Substitutions in a minibinder against a bacterial AraC effector-binding domain-containing protein

The target was a bacterial AraC effector-binding domain-containing protein, possibly a single domain of it, with the sequence: MTKGFKIIGISVRTSNRDNQAAQDLGNLWNQFYSENIFDKIPNKASNKILSIYTDYKSDYTDEYTTIIGVPVTSLENIPKGLIGREFEPDNFQKFTAKGEMPKAVVEVWCNIWDKDKDLNRKYSYDFEVYDEKSQNGSDSEVEIYIATNNHS

The starting minibinder had 94 residues: MFFYGFFLKSKDEFLKMVRDAAEENKDDPEVQKLAKLSEEFIDKYFDGASKEELEKLYKKIQKQYNKVEKEHGSTSKFGILLLFIVAGLLAAGQ

Structure prediction before any mutation:
């Protein structure tokens, strides 16, 4: 079980239908980079950047919210234009994407979607963790956490 | 800072990803077409093409991706990768 956390970042509502998510996620990541959102986030609990998928209308085939942000110790003093969220503890299955990015992350997600029913996904929230390991060329590693109804 | 790393990649790094996908799919004409369009997008992006020109080409890429997906009867890992690359570059051109 992963402990709950607080996050400050930016978000977008999207879906995987009609290839909408590729464009919306690209825009969100570009905003995060080009507006120096990382540097604007106060009260950081770590230097990790999380990409969080939540507020699922149903499953991965329908609408959801994506958040790009940094874990924080407090949701006080959220900068204008940013959002704050608190996520409850949950049970996760961890996957590790290894290799050149974004290919390695895409491959893991495609495998998750292929096994969607078999994974017993909860659809509470899922997330990817970006830190120093994620920026190591062909040796990069990104951890992906999928919420499940499985008891650990 | 620590981010996805996508926007730090060079033109050649993006082209290599597309060419590797094409090489893995030599016998698939529709994937070959998708790869060619993706290479054209990357070339035009780094040559400073207008937003309007890139959006027009992106729509062609979406259409070609849909043909690849229909052909395979499921989500294409290579198609999604190429779509993410060009969508990310389109976003950076905003």
């Amino acid at each position: 079980m992963t402990k709950g956390f607080k996050i400050i970042g930016i978000s977008v509502r999207t879906s995987n239908r009609d290839n909408q998510a590729a464009q919306d996620l690209g825009n969100l990541w570009n905003q995060f980079y080009s507006e120096n959102i990382f540097d604007k986030i106060p009260n950081k609990a770590s230097n990790k950047i999380l990409s969080i998928y939540t507020d699922y209308k149903s499953d991965y085939t329908d609408e959801y919210t994506t958040i790009i942000g940094v874990p924080v110790t407090s949701l006080e003093n959220i900068p204008k234009g940013l959002i704050g969220r608190e996520f409850e503890p949950d049970n996760f299955q961890k996957f590790t994407a290894k290799g050149e990015m974004p290919k390695a992350v895409v491959e893991v997600w495609c495998n998750i979607w292929d096994k969607d029913k078999d994974l017993n996904r909860k659809y509470s929230y899922d997330f990817e963790v970006y830190d120093e390991k994620s920026q190591n060329g062909s040796d990069s590693e990104v951890e992906i956490y999928i919420a499940t109804n499985n008891h650990s | 800072m620590f981010f996805y790393g996508f926007f730090l990649k060079s033109k050649d790094e993006f082209l290599k990803m597309v060419r590797d996908a094409a090489e893995e799919n030599k016998d698939d004409p529709e994937v070959q077409k998708l790869a060619k369009l993706s290479e054209e997008f990357i070339d035009k992006y780094f040559d400073g093409a207008s937003k309007e020109e890139l959006e027009k080409l992106y729509k062609k890429i979406q259409k070609q991706y849909n043909k690849v997906e229909k052909e395979h009867g499921s989500t294409s890992k290579f198609g999604i990768l190429l779509l993410f690359i060009v969508a990310g570059l389109l976003a950076a051109g905003q």

All structures and binding outcomes described here were computed, and none was measured.

1. The first mutant changed the binder's phenylalanine 3 to asparagine, alanine 87 to serine and alanine 91 to glycine, and came out behind the start in the prediction. Residue 3 left the target's Trp29, Tyr33 and Gln135 for Met101 and Tyr130. Ser87 added target Gln23, while Gly91 only grazed Gly26 and Asn27. Less buried nonpolar surface may have been the cost.

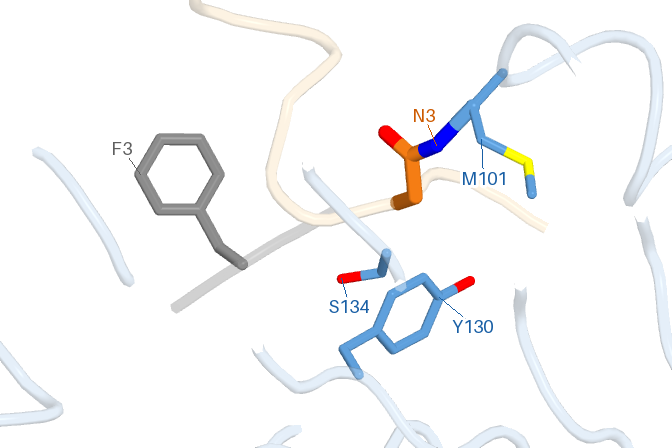
Phenylalanine 3 (gray) to asparagine (orange) is shown with target Met101, Tyr130 and Ser134 (blue), the old binder overlaid on the new pose. These views use one predicted model apiece and draw its polar contacts as dashes; only those that persist from model to model count as bonds in the text.

2. Changing phenylalanine 2 to isoleucine and phenylalanine 6 to tryptophan left the prediction about level, so the start remained the working design. Residue 2 moved from target Asn47 and Glu132 to Ala22, Leu25, Gly26 and Trp29. The larger ring of Trp6 reached target Met101, Pro102, Val105, Tyr130 and Val142. The contacts did not explain why this brought no gain.

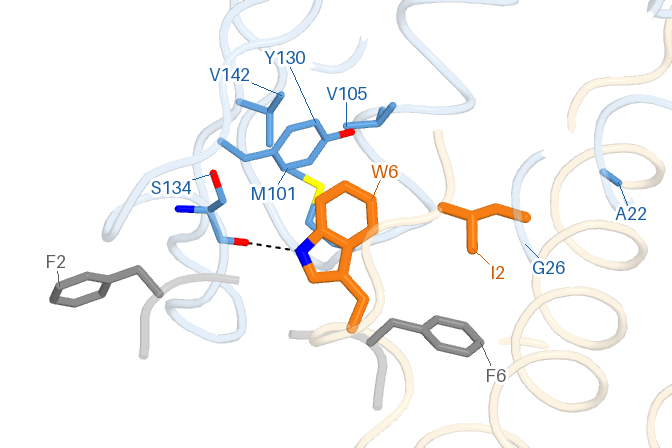
Phenylalanine 2 to isoleucine and phenylalanine 6 to tryptophan are overlaid near target Ala22, Gly26, Met101 and Tyr130.

3. Methionine 17 to leucine with threonine 75 to isoleucine had an essentially neutral predicted effect and was not kept. Leu17 largely withdrew from target Pro102, whereas Ile75 met target Trp113, so a hydrophobic loss and gain may have cancelled.

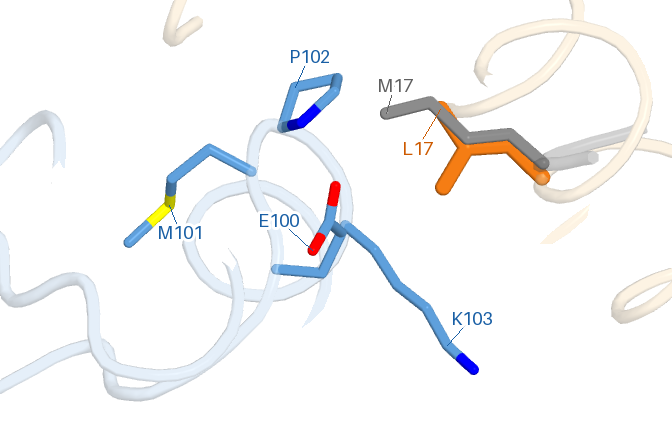
Methionine 17 to leucine is shown beside target Glu100 through Lys103.

4. With phenylalanine 6 to methionine and lysine 9 to histidine, the modelled interface held about steady, and the working design stayed. Residue 6 still only brushed target Pro102. His9 replaced a salt bridge to target Glu100 with a hydrogen bond and kept the bond to the Met101 backbone, apparently a fair exchange.

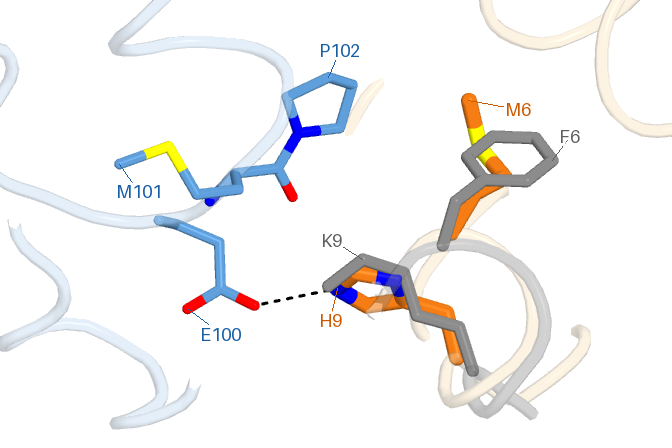
Lysine 9 to histidine and phenylalanine 6 to methionine appear with target Glu100, Met101 and Pro102.

5. Tyrosine 4 to isoleucine and alanine 91 to histidine put the mutant far behind in the prediction. Residue 4 traded the target's Trp29 and Tyr130 for Tyr33, and residue 91 shifted off target Gly26 toward Gln23 and Asn30. Binder Ile80 also lost target Val106. Either lost aromatic packing or histidine's bulk could have been responsible.

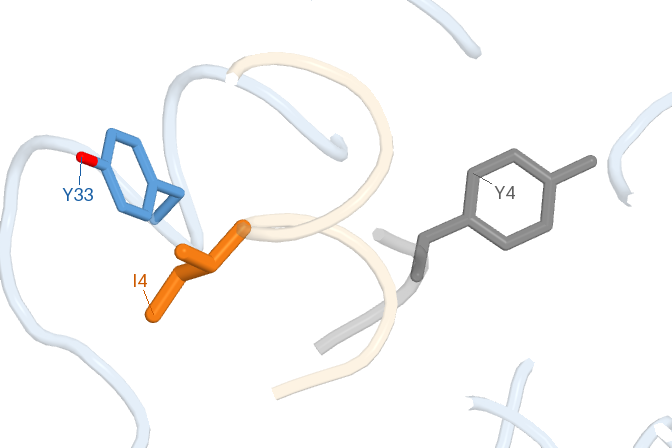
Tyrosine 4 to isoleucine is overlaid beside target Tyr33.

6. After glutamine 62 to methionine and leucine 81 to glutamate, the modelled interface deteriorated sharply. Met62 settled against target Asn19, while residue 81 kept target Lys103 but lost Pro102. A carboxylate is costly to strip of water, and the nearby lysine may not have compensated.

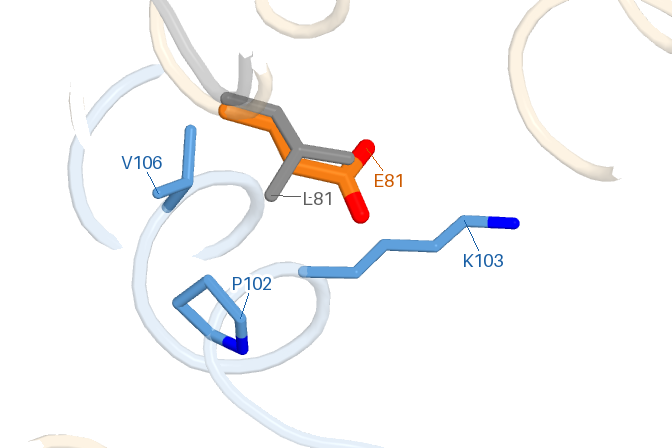
Leucine 81 to glutamate is shown with target Pro102, Lys103 and Val106.

7. Phenylalanine 3 to proline with serine 74 to histidine had a positive predicted effect, and this mutant became the working design. Residue 3 moved from target Trp29 and Tyr33 to Met101 and Tyr130. Binder Phe2 gained target Leu25 and Gly26, and the Met1 backbone bonded to target Glu128. Since Asn3 had reached the same partners as Pro3, proline's rigidity may have mattered more than its contacts. Residue 74 had no lasting contact in either form, though its contribution was not isolated.

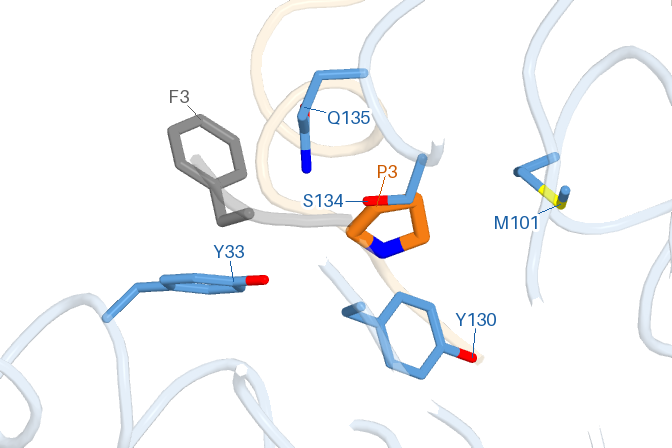
Phenylalanine 3 to proline is overlaid among target Tyr33, Met101, Tyr130 and Gln135.

8. Proline 3 to phenylalanine with leucine 81 to tryptophan came out far behind the new working design in the prediction. Phe3 left target Met101 and Tyr130 for Leu25, Gly26 and Trp29, seemingly displacing binder Phe2, which lost Leu25 and its backbone bond to target Tyr33. Residue 81 exchanged target Pro102 for Val106.

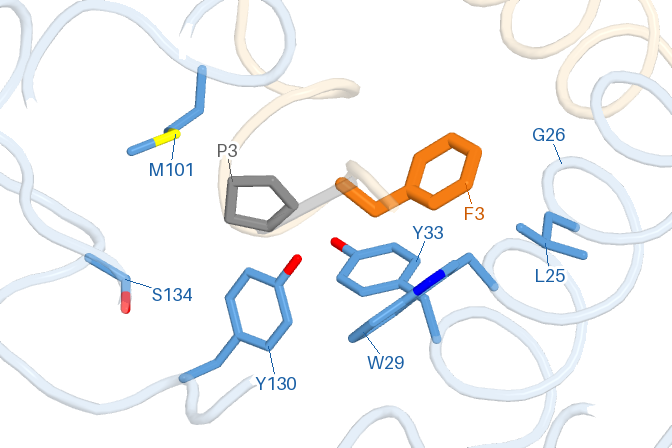
Proline 3 to phenylalanine appears with target Leu25, Trp29, Met101 and Tyr130.

9. For isoleucine 80 to proline and alanine 91 to glycine, the predicted effect was strongly negative. Residue 80 slipped from target Val106 to Cys110, and residue 91 lost its close fit to target Gly26 and Asn27 and its backbone bond to Asn30. Proline and glycine both tend to destabilize helices and may have loosened the binder's fifth helix, where both sat.

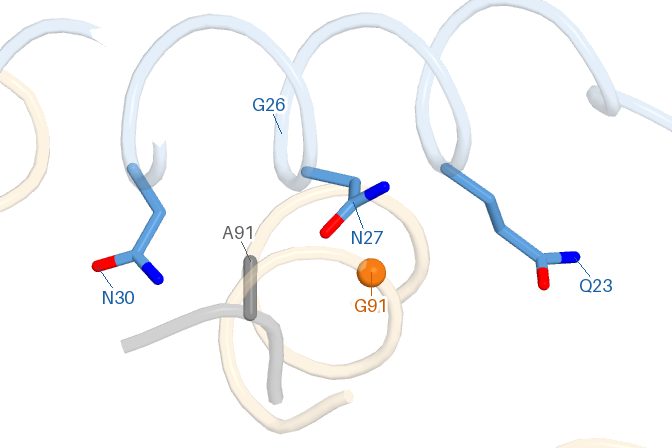
Alanine 91 to glycine is shown facing target Gln23, Gly26, Asn27 and Asn30.

10. With isoleucine 80 to tryptophan and alanine 91 to serine, the modelled interface deteriorated. Trp80 gave up target Val106 for Asn16, Cys110 and Trp113, and Ser91 hydrogen-bonded to target Asn27 instead of Asn30. Binder Phe2 lost its bond to target Tyr33. The new contacts apparently did not repay those surrendered.

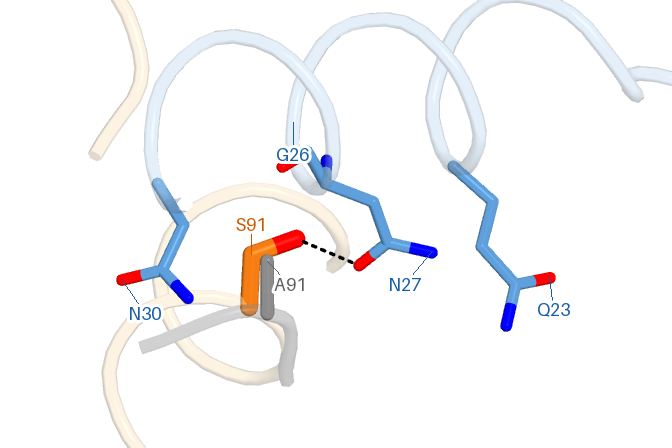
Alanine 91 to serine appears with target Gln23, Gly26, Asn27 and Asn30.

11. Lysine 9 to leucine and tyrosine 58 to histidine had a large negative predicted effect. Uncharged Leu9 could not keep the salt bridge to target Glu100, although residue 58 drew closer to target Gln23. Backbone bonds from the binder's amino terminus to target Tyr33, Tyr130 and Gln135 also vanished. The earlier tolerance of His9 suggested that Glu100 needed a polar partner, though not necessarily a charged one.

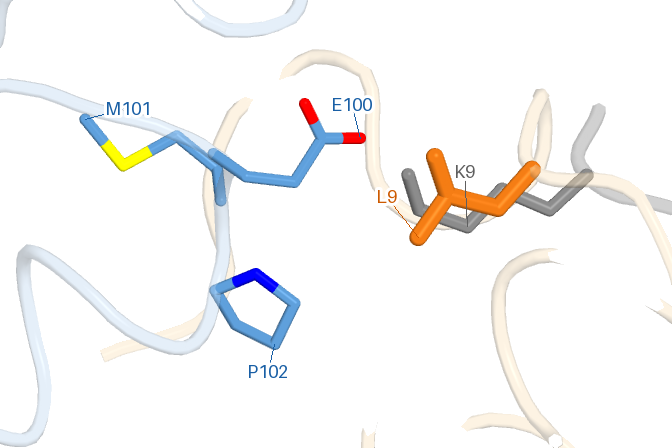
Lysine 9 to leucine is shown with target Glu100, Met101 and Pro102.

12. The mutant carrying methionine 1 to phenylalanine and leucine 81 to threonine came out ahead in the prediction and was carried forward. Where Met1 had rested against target Val105, Phe1 filled a pocket lined by Leu25, Pro102, Val105, Val106, Trp109 and Glu128, keeping the backbone bond to Tyr130. Thr81 retained target Lys103 but not Pro102. Burial of the ring was the likelier source of the gain.

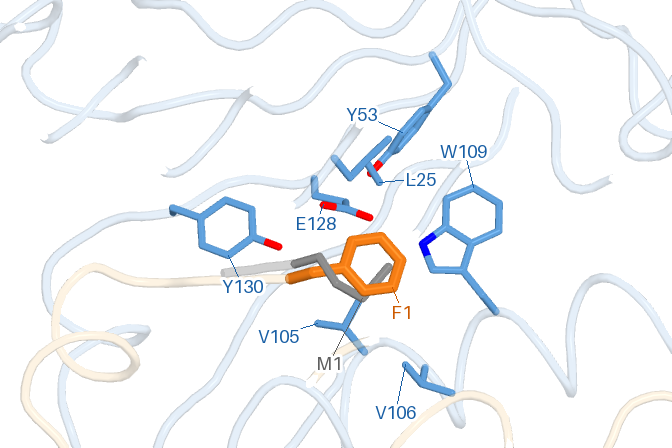
Methionine 1 to phenylalanine appears among target Leu25, Val105, Val106, Trp109 and Tyr130.

13. Tyrosine 4 to lysine and alanine 49 to threonine improved the modelled interface, and both entered the working design. Lys4 lay against target Tyr33 and bonded to it through the backbone, as tyrosine had, while residue 49 still had no stable target partner. Binder Phe2 regained target Leu25, but the contacts otherwise left the gain unexplained.

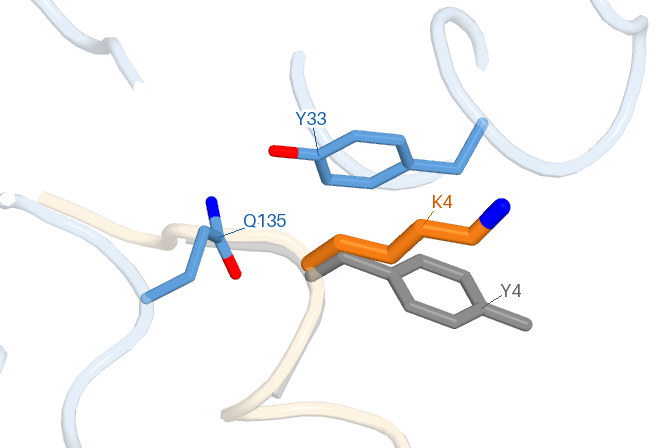
Tyrosine 4 to lysine is shown beside target Tyr33 and Gln135.

14. Phenylalanine 1 to valine with threonine 81 to glutamate fell behind in the prediction. Val1 kept the backbone bond to target Tyr130 but, within the pocket, reached only Val105, probably leaving it underfilled. Glu81 met target Lys103 as threonine had, though its charge may also have counted.

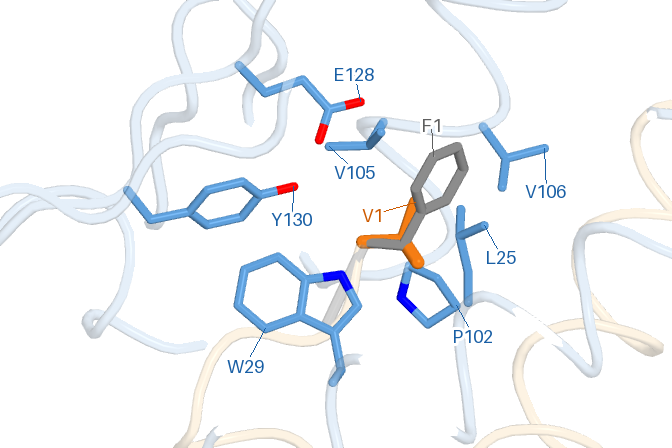
Phenylalanine 1 to valine appears with target Leu25, Pro102, Val105 and Tyr130.

15. On changing proline 3 to isoleucine and alanine 87 to valine, the modelled interface deteriorated greatly. Ile3 kept proline's target partners, Met101, Tyr130 and Ser134, and Val87 added target Gln23 to Ala22. However, binder Phe1 and Phe84 lost target Pro102, and Phe2 its bond to target Tyr33. A freer backbone at position 3 or crowding at 87 could have shifted the fit.

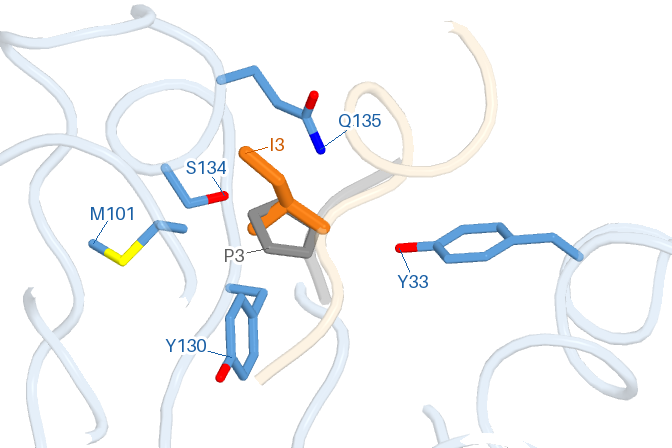
Proline 3 to isoleucine is shown with target Met101, Tyr130 and Ser134.

16. Phenylalanine 1 to aspartate and alanine 91 to asparagine came out far behind in the prediction. Asp1 abandoned the pocket, plausibly because its charge suited neither the nonpolar lining nor target Glu128. Binder Phe2 lost target Leu25, Gly26 and Trp29, while Asn91 gave up target Gly26 and Asn30 and bonded to the Gln23 backbone.

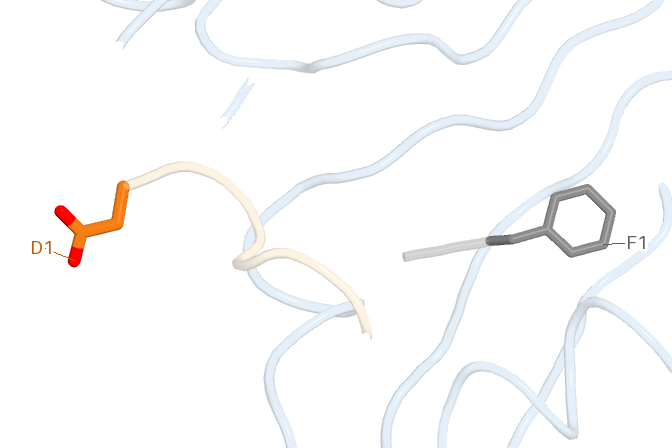
Phenylalanine 1 to aspartate is overlaid with no target residue near enough to draw.

17. For glutamine 62 to asparagine, isoleucine 80 to leucine and glycine 93 to alanine, the predicted effect was positive, and all were kept. Asn62 hydrogen-bonded to target Asn19, where glutamine had only skimmed the surface nearby. Leu80 held target Val106 while adding Trp113. Residue 93 had no persistent contact, but alanine and leucine may both have steadied the fifth helix.

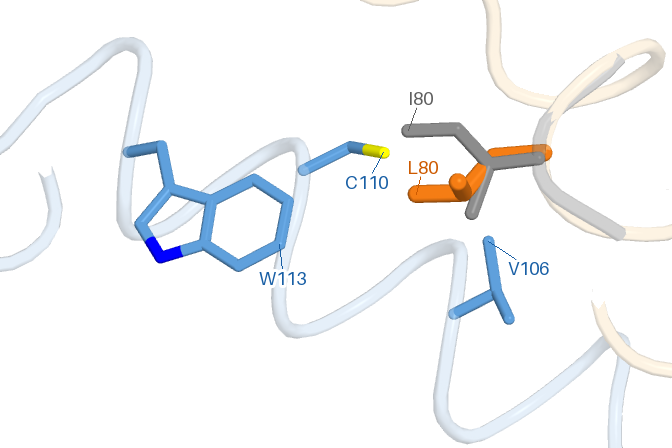
Isoleucine 80 to leucine appears with target Val106, Cys110 and Trp113.

Mutant 17 was the best design overall, far ahead of the start in the prediction, and combined the substitutions of mutants 7, 12, 13 and 17: FFPKGFFLKSKDEFLKMVRDAAEENKDDPEVQKLAKLSEEFIDKYFDGTSKEELEKLYKKINKQYNKVEKEHGHTSKFGLTLLFIVAGLLAAAQ

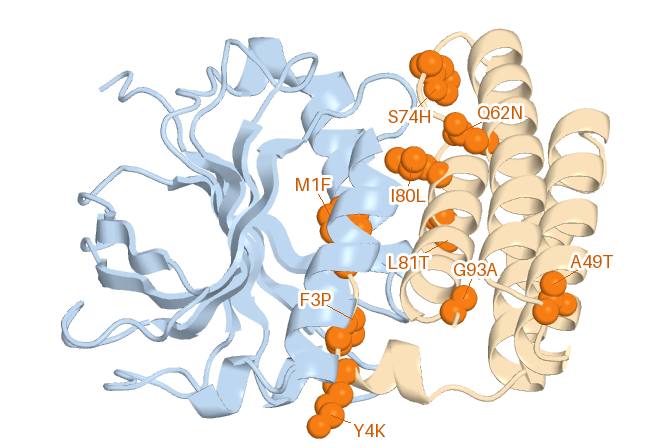
The final complex is shown with the target pale blue, the binder pale orange and side chains differing from the start as orange spheres.

Because substitutions always came in groups, preferences at single positions remained inferences. At the binder's amino terminus, the predictions favored an aromatic residue 1 in the target's Leu25, Val105 and Trp109 pocket, a hydrophobic residue 2 by Trp29, proline at 3, and backbone bonds to target Tyr33 and Tyr130. Lysine suited position 4, and position 9 called for a polar partner to target Glu100. Along the later helices, they favored asparagine at 62 for target Asn19, leucine at 80 against target Val106 and Trp113, a modest uncharged residue at 81, and alanines at 87 and 91, close against target Ala22 and Gly26. They disfavored mutants with a small or acidic residue 1, leucine at 9, proline or tryptophan at 80, glutamate or tryptophan at 81, or any tested replacement of those alanines.